# Shaping a minibinder against glutamyl-tRNA amidotransferase

The target is glutamyl-tRNA amidotransferase.

Target sequence: MSLSETITSDLKDAMRAKDSLKLAVLRSLKTAITNTTIEKCGAEGQLDAGAEIGVVRTAIKQRQDSIEKFEEGGRNDLAENEKKEVTILEAYLPAALSEEEISQLIDEAINESGATSRKEMGQVMKILQQKTEGRADNKTLSSGVMQRLS

Starting binder: SRAAQRRRNRKLAPELLPILARYEARYNGYRAQYLRAKRAHEQDEPGAQSRENVDFMKSTAQDLGQGVREFQALIARLRQ

Predicted complex (target, then binder):
Amino acid sequence: MSLSETITSDLKDAMRAKDSLKLAVLRSLKTAITNTTIEKCGAEGQLDAGAEIGVVRTAIKQRQDSIEKFEEGGRNDLAENEKKEVTILEAYLPAALSEEEISQLIDEAINESGATSRKEMGQVMKILQQKTEGRADNKTLSSGVMQRLS
Amino acid sequence: SRAAQRRRNRKLAPELLPILARYEARYNGYRAQYLRAKRAHEQDEPGAQSRENVDFMKSTAQDLGQGVREFQALIARLRQ
Repeated sequence: MSLSETITSDLKDAMRAKDSLKLAVLRSLKTAITNTTIEKCGAEGQLDAGAEIGVVRTAIKQRQDSIEKFEEGGRNDLAENEKKEVTILEAYLPAALSEEEISQLIDEAINESGATSRKEMGQVMKILQQKTEGRADNKTLSSGVMQRLS
Repeated sequence: SRAAQRRRNRKLAPELLPILARYEARYNGYRAQYLRAKRAHEQDEPGAQSRENVDFMKSTAQDLGQGVREFQALIARLRQ
């Protein structure tokens, strides 16, 4: 089942639950996927799963930027609304990496960097952020690296 | 100072315009969905939303529209 099909199903559930915020957010997300599909693939094309996930990540990033601006402007009430929308959108991201996947990526990043000590933590973390693509918590990653480096 | 605050406000206001545009698009899209649901209900189409659901969609659209107007007022205040 595609992400677009999942969103369509969830819109029906949100209507039955009278969840007005989720309805508004998912409606916007479906429109963004449709517009991106038309732009990249034409009216009768389909996005692949990775491109659909990219639309979700863009929607989250836009709201994270808004949160920063609202907090900078002293409008924490508006920032809180944006945070609720981020939580809804995060449900459509792919599953987090398993502990085994994280462990393997940490070992790979250390090997690629050549790091032998915690002084080189920044180099390892830079590689890890590219390898994990946001599917792992940074504190989990840094703890795992620290456990492996002396 | 008031002058420093006005300078900060005038710098912030244009940064909010893309955010306002997103809120406007959300409102317009949801209002269009509401109007389609209302028409389908009035036409007794198969799978049409209940009157209760159409009324809920109307209320939600009104709330979104009010939010847009309040956001516009915020930007206007920051530009003064």

All structures and effects on binding described here are computed predictions, not laboratory measurements.

## Helix 1 and the target's R27

The complex formed by the target and the binder bearing Y30->E is predicted to be far tighter than with the starting design. On binder helix 1, Y30 only grazes target L23 and R27, whereas E30 lies against R27 and forms a salt bridge with it. Giving this arginine an oppositely charged partner plausibly explains the gain, though binder L12 and I19 also pick up contacts with target E72 and K69, respectively. This variant becomes the baseline, the design on which further changes are made and judged.

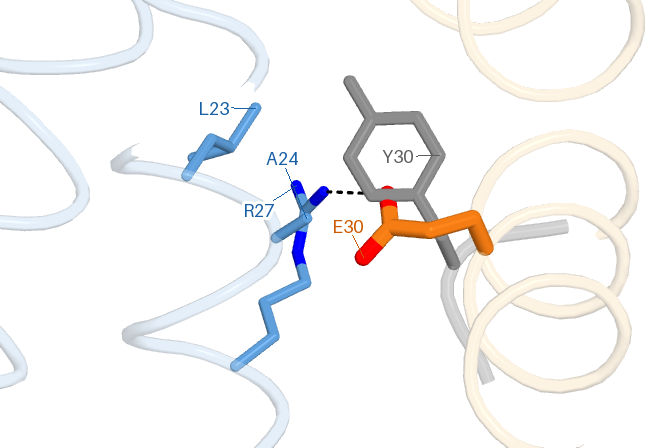
Y30->E beside target L23, A24 and R27, with the old side chain gray, the new one orange and target residues blue. Throughout, dashed lines are the polar contacts of just the one model drawn; the text follows the consensus of the predictions, so the two can differ.

The R26->D variant is expected to bind worse, so the baseline stays. Binder R26 rests on target A24 and pairs with E85, despite lying near the positive R63. D26 trades these contacts for a hydrogen bond to target S28, and binder L12 leaves target E72. Binder R22 takes over the bridge to E85, apparently without making up the loss.

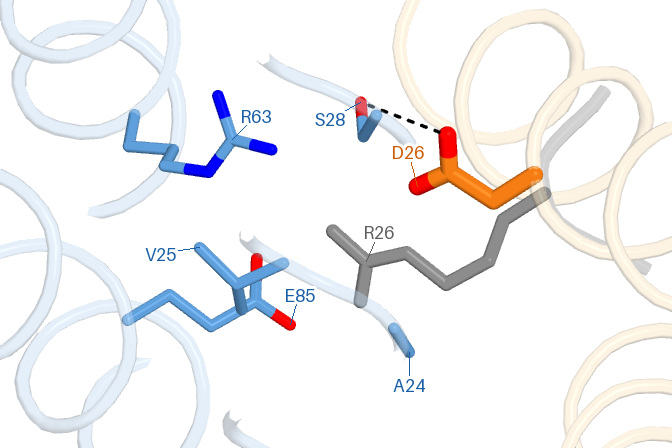
R26->D with target A24, V25, S28, R63 and E85.

With R26->D + E30->S + Q33->D, the binder's modelled hold on the target tightens, and all three changes enter the baseline. Binder D26 and D33 form salt bridges with target R27, while S30 replaces the bridge from E30 with a hydrogen bond. D26 also bonds to target S28. The three positions lie on successive helical turns, which may let them share one arginine. None earns the credit individually, but notice that a change that hurts alone can belong to a favorable combination.

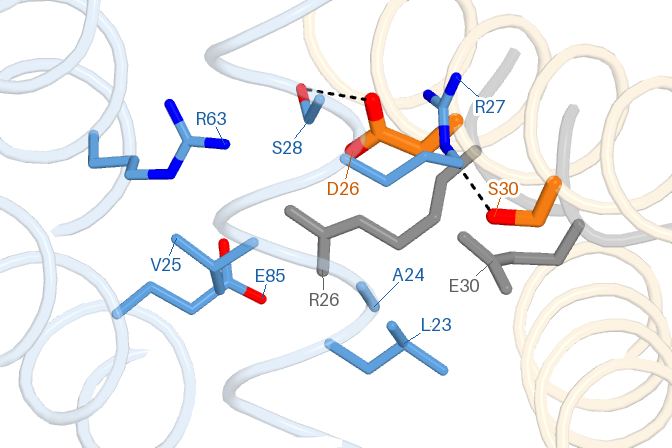
R26->D + E30->S with target L23, A24, V25, R27, S28, R63 and E85.

The complex bearing G29->E is predicted to be far looser than the baseline, so G29 stays. The glycine hardly reaches target R27. The glutamate presses against it, while binder S30 loses its hydrogen bond to R27 and binder T60 loses contact with target L23. A side chain here may crowd the arginine, however suitable its charge looks.

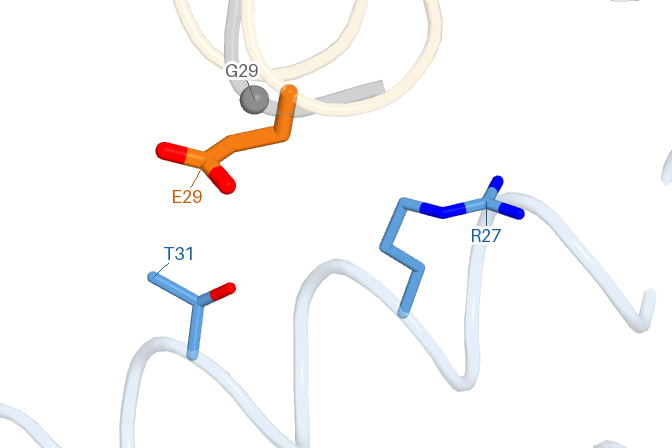
G29->E with target R27 and T31.

## Around the target's F70, R27 and S20

The F71->Y variant is expected to bind far worse and is set aside. Both rings, carried on binder helix 2, lie against target F70, so the contacts do not explain the drop. One possibility is that the added hydroxyl is costly to bury there.

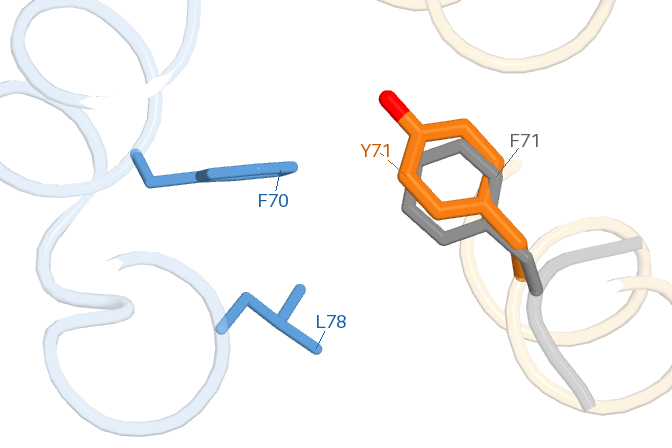
F71->Y with target F70 and L78.

With S30->D, the predicted hold loosens sharply, and S30 stays. The serine hydrogen-bonds to target R27, but the variant cannot be placed reliably on the target, so its contacts are unknown. Since glutamate helped here earlier, negative charge alone is an unlikely cause. A short acid between binder D26 and D33 may concentrate too much of it.

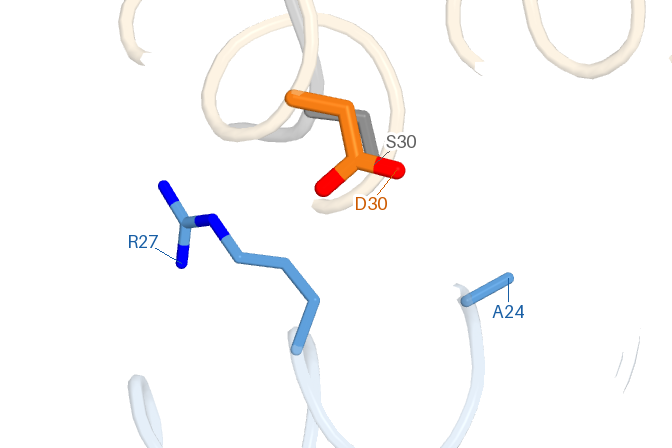
S30->D with target A24 and R27.

The complex bearing D63->K + E70->D is computed to be tighter, and this pair joins the baseline. Neither original helix 2 residue has a steady target contact. Afterwards, K63 only brushes target S20 and D70 still has no partner. The benefit may be indirect: binder T60 gains a hydrogen bond to target S20, and binder L12 and I19 regain their contacts with target E72 and K69.

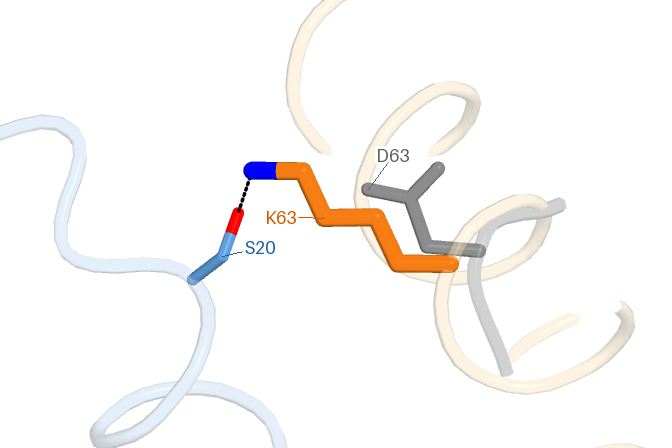
D63->K with target S20.

## The target's M15 patch and nearby R27

The L16->P + N53->Y + F56->I variant is predicted to bind worse and is dropped. Binder F56 spreads across target M15, K18, D19, S20 and L23, whereas I56 keeps only K18. Binder Y53 rests on M15, as N53 does. On helix 1, P16 gives up the leucine's contact with target F70, and neighboring contacts shift toward target D65. Either the lost aromatic surface or proline's tendency to distort a helix could be responsible.

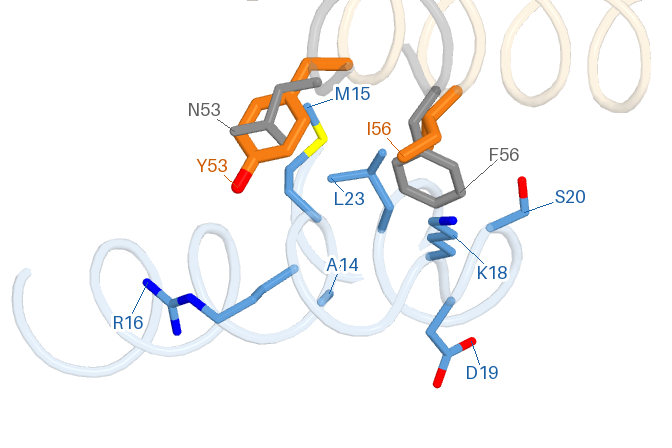
N53->Y + F56->I with target A14, M15, R16, K18, D19, S20 and L23.

With S30->T, the modelled hold is essentially unchanged, and the baseline keeps serine. Both side chains offer a hydroxyl and hydrogen-bond to target R27, and the extra methyl group seems to matter little.

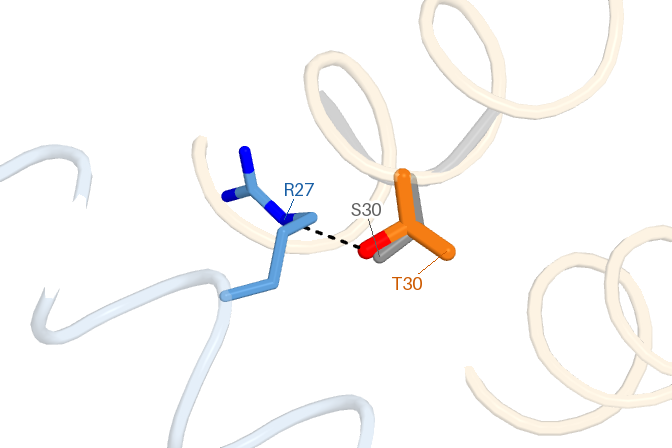
S30->T with target R27.

The complex bearing F56->M + M57->F is predicted to be far looser, so the swap is not kept. Binder M56 retains most of the ring's partners but loses target M15, while F57 touches target M15 and L23. Binder S30 and T60 lose their hydrogen bonds to the target, and binder E52 no longer rests on target K18. The binder's composition is identical, which suggests that the placement of the ring matters more than overall hydrophobicity.

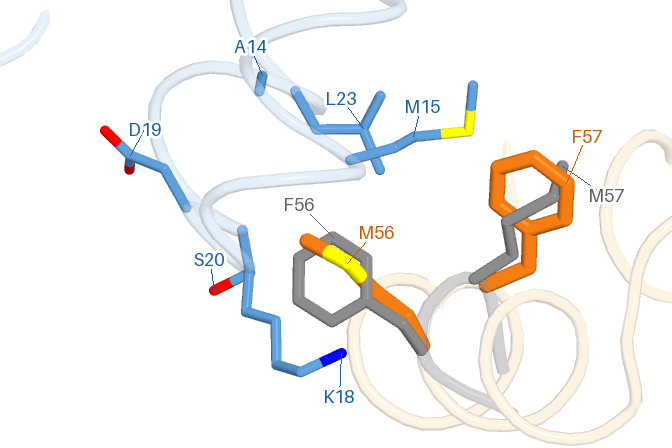
F56->M + M57->F with target A14, M15, K18, D19, S20 and L23.

## The rim and the target's S28

The L12->Q + E52->D variant is expected to bind about equally, leaving the baseline as it is. Binder L12 lies against target K69 and E72, while Q12 only skims K69 and G73. The shorter D52 loses the salt bridge that binder E52 makes with target K18. These contacts may be worth little, as is common where water competes for charged groups.

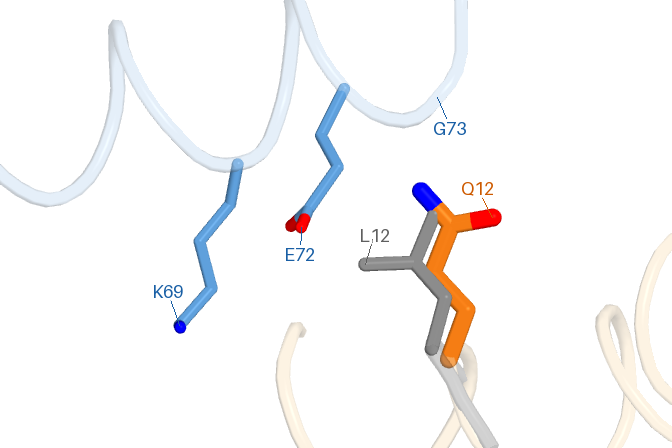
L12->Q with target K69, E72 and G73.

With A76->R, the computed hold stays about the same, and the change is not adopted. Neither residue at this helix 2 position makes lasting contact with the target, so the added charge has no evident partner.

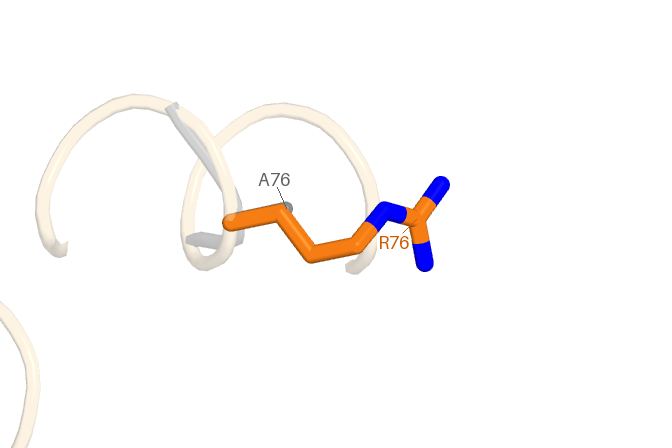
A76->R, with no target residue close enough to draw.

The complex bearing D26->N is predicted to be about as tight as the baseline, which keeps D26. By this stage, binder D26 hydrogen-bonds to target S28 but no longer bridges to R27. N26 makes only glancing contact with target R27, S28 and R63, and binder L74 gains contact with target F70. A charge at position 26 therefore seems dispensable in this setting.

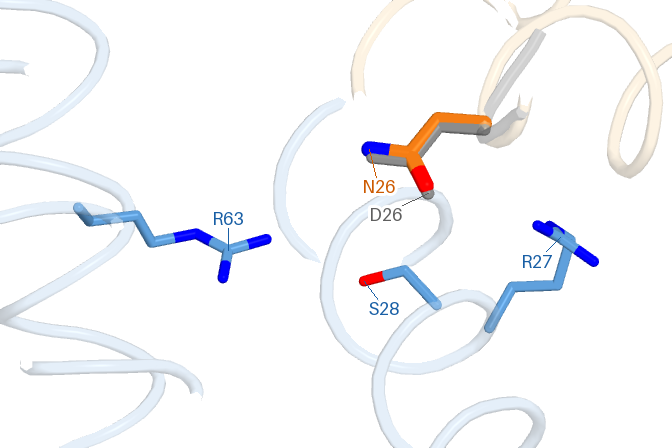
D26->N with target R27, S28 and R63.

## Along the target helix from R63 to E72

The E15->W + N53->F + M57->S variant is expected to bind far worse and is discarded. In the baseline, binder E15 forms a salt bridge with target K69, and binder N53 and M57 both lean on target M15. The variant has no dependable bound arrangement to inspect. Disturbing both ends of the interface at once may be the cause, but no single change can be blamed.

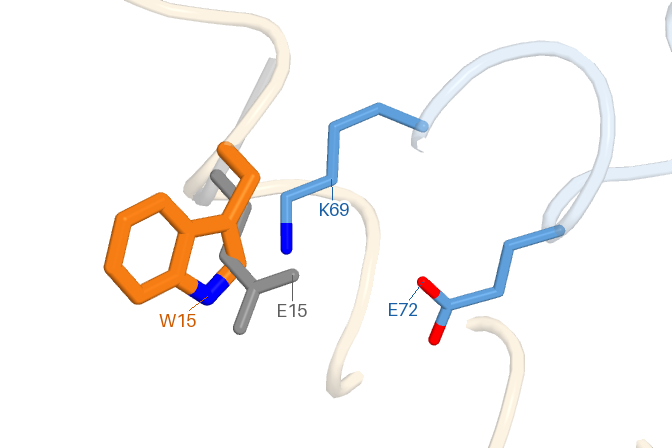
E15->W with target K69 and E72, the variant laid onto the earlier design's pose.

With F71->V, the predicted hold tightens, and V71 enters the baseline. Valine still touches target F70, and now binder Y23 and L74 do too, while binder D70 meets target L78. The smaller nonpolar side chain may let its neighbors settle around the target's ring. That reading also fits the poor result for the larger, more polar tyrosine.

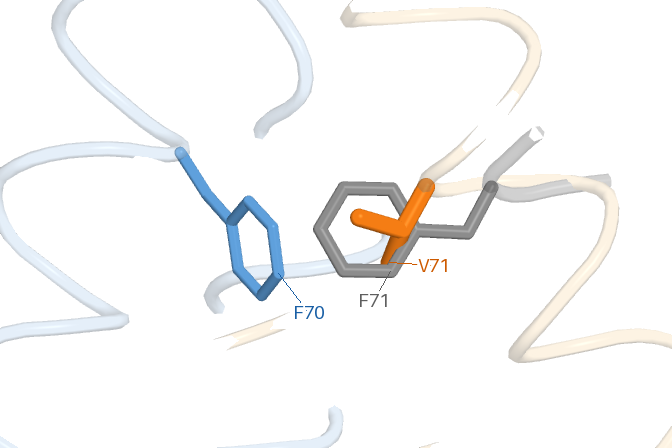
F71->V with target F70.

The complex bearing R22->H + D26->L + K63->Y is modelled as looser, so the baseline stands. Binder R22 lies along target R63 despite their like charges, hydrogen-bonds to S66 and bridges to E82. H22 keeps just a faint contact with R63. Binder L26 touches target S28 without the hydrogen bond, and binder Y63 gains a bond to target N81. Losing the R22 network is a plausible cause, although this variant does not isolate it.

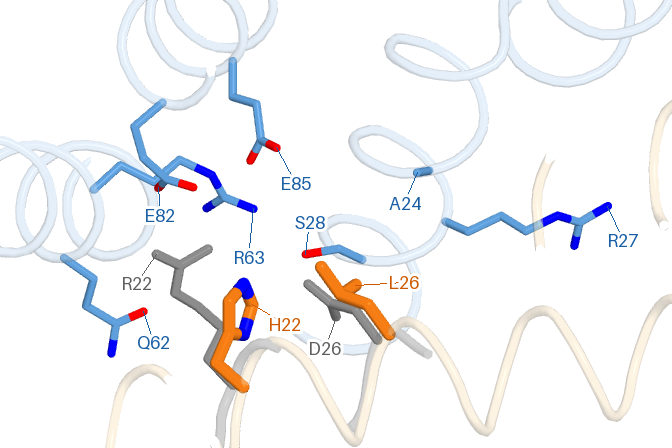
R22->H + D26->L with target A24, R27, S28, Q62, R63, E82 and E85.

## Along the target helix from S20 to R27

The L64->Q variant is predicted to bind about equally, and L64 stays. Both side chains reach from helix 2 to target A24, which suggests that this contact does not require a strictly nonpolar residue.

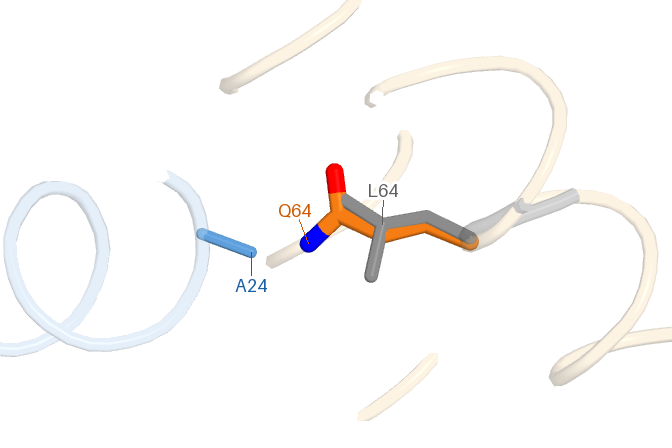
L64->Q with target A24.

With E24->Q + S30->T + T60->V, the expected hold is much the same, and none of the changes is kept. Binder position 24 has no stable target contact either way, and both S30 and T30 now only graze target R27. V60 rests on target S20 but lacks the threonine's hydrogen bond and its contact with target L23. Binder E15 also loses its bridge to target K69. New hydrogen bonds, from binder K63 to target S20 and from the backbone of binder G29 to target R27, may compensate.

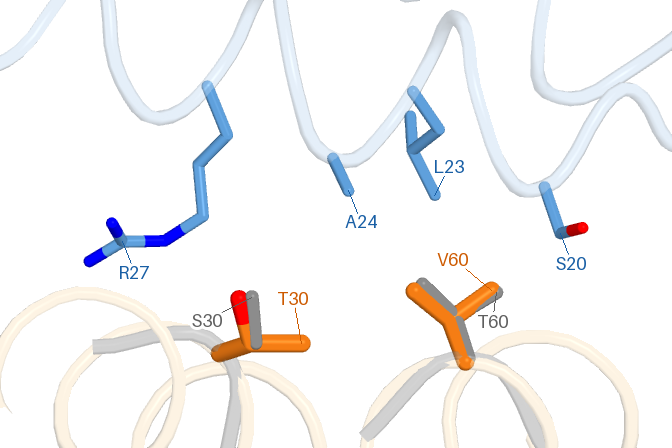
S30->T + T60->V with target S20, L23, A24 and R27.

The complex bearing D33->Q is predicted to differ little from the baseline, which retains D33. The aspartate now scarcely contacts target R27, and the glutamine lies against it. The earlier salt bridge is already absent, which may be why removing the charge costs so little.

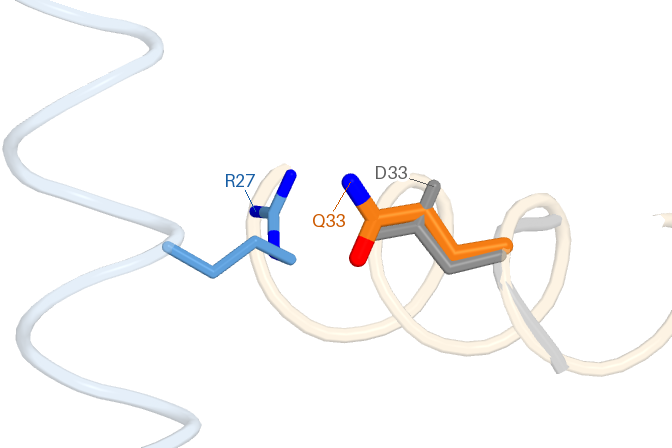
D33->Q with target R27.

## The whole interface

The best design is the baseline reached with F71->V. Relative to the start it carries R26->D + Y30->S + Q33->D + D63->K + E70->D + F71->V, and it is predicted to bind far better, with a confidently modelled interface.

Final binder: SRAAQRRRNRKLAPELLPILARYEADYNGSRADYLRAKRAHEQDEPGAQSRENVDFMKSTAQKLGQGVRDVQALIARLRQ

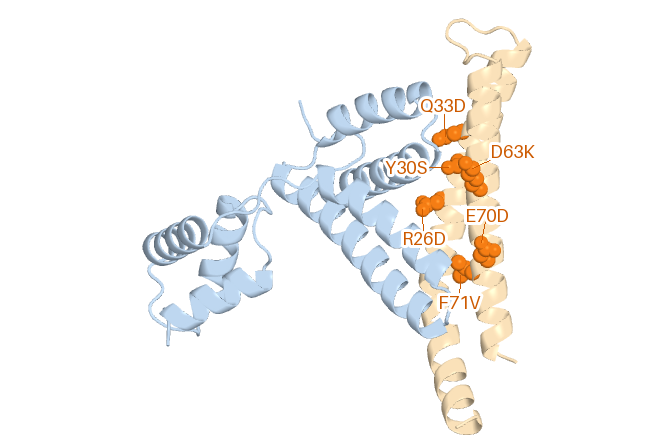
The whole final complex, with the target pale blue, the binder pale orange and side chains that differ from the start as orange spheres.

The predictions favor a binder that covers two nonpolar patches. At target M15 and L23, they favor an aromatic F56 supported by N53 and M57. At target F70, they favor a small nonpolar residue at binder position 71, accompanied by L16, I19, Y23 and L74. Between the patches, the long, positive binder R22 reaches target S66 and E82. The support for keeping binder positions 16, 22, 53, 56 and 57 comes only from contacts and combined changes.

Near target R27 and S28, the predictions favor polar side chains on the binder: D or N at 26, S or T at 30, and D or Q at 33, with glycine kept at 29. Binder positions 12, 24, 52, 60, 64 and 76 tolerate the replacements tried. The predictions argue against glutamate at 29, aspartate at 30 between two other acids, tyrosine at 71 and moving the ring from 56 to 57. Less certainly, they also argue against proline at 16.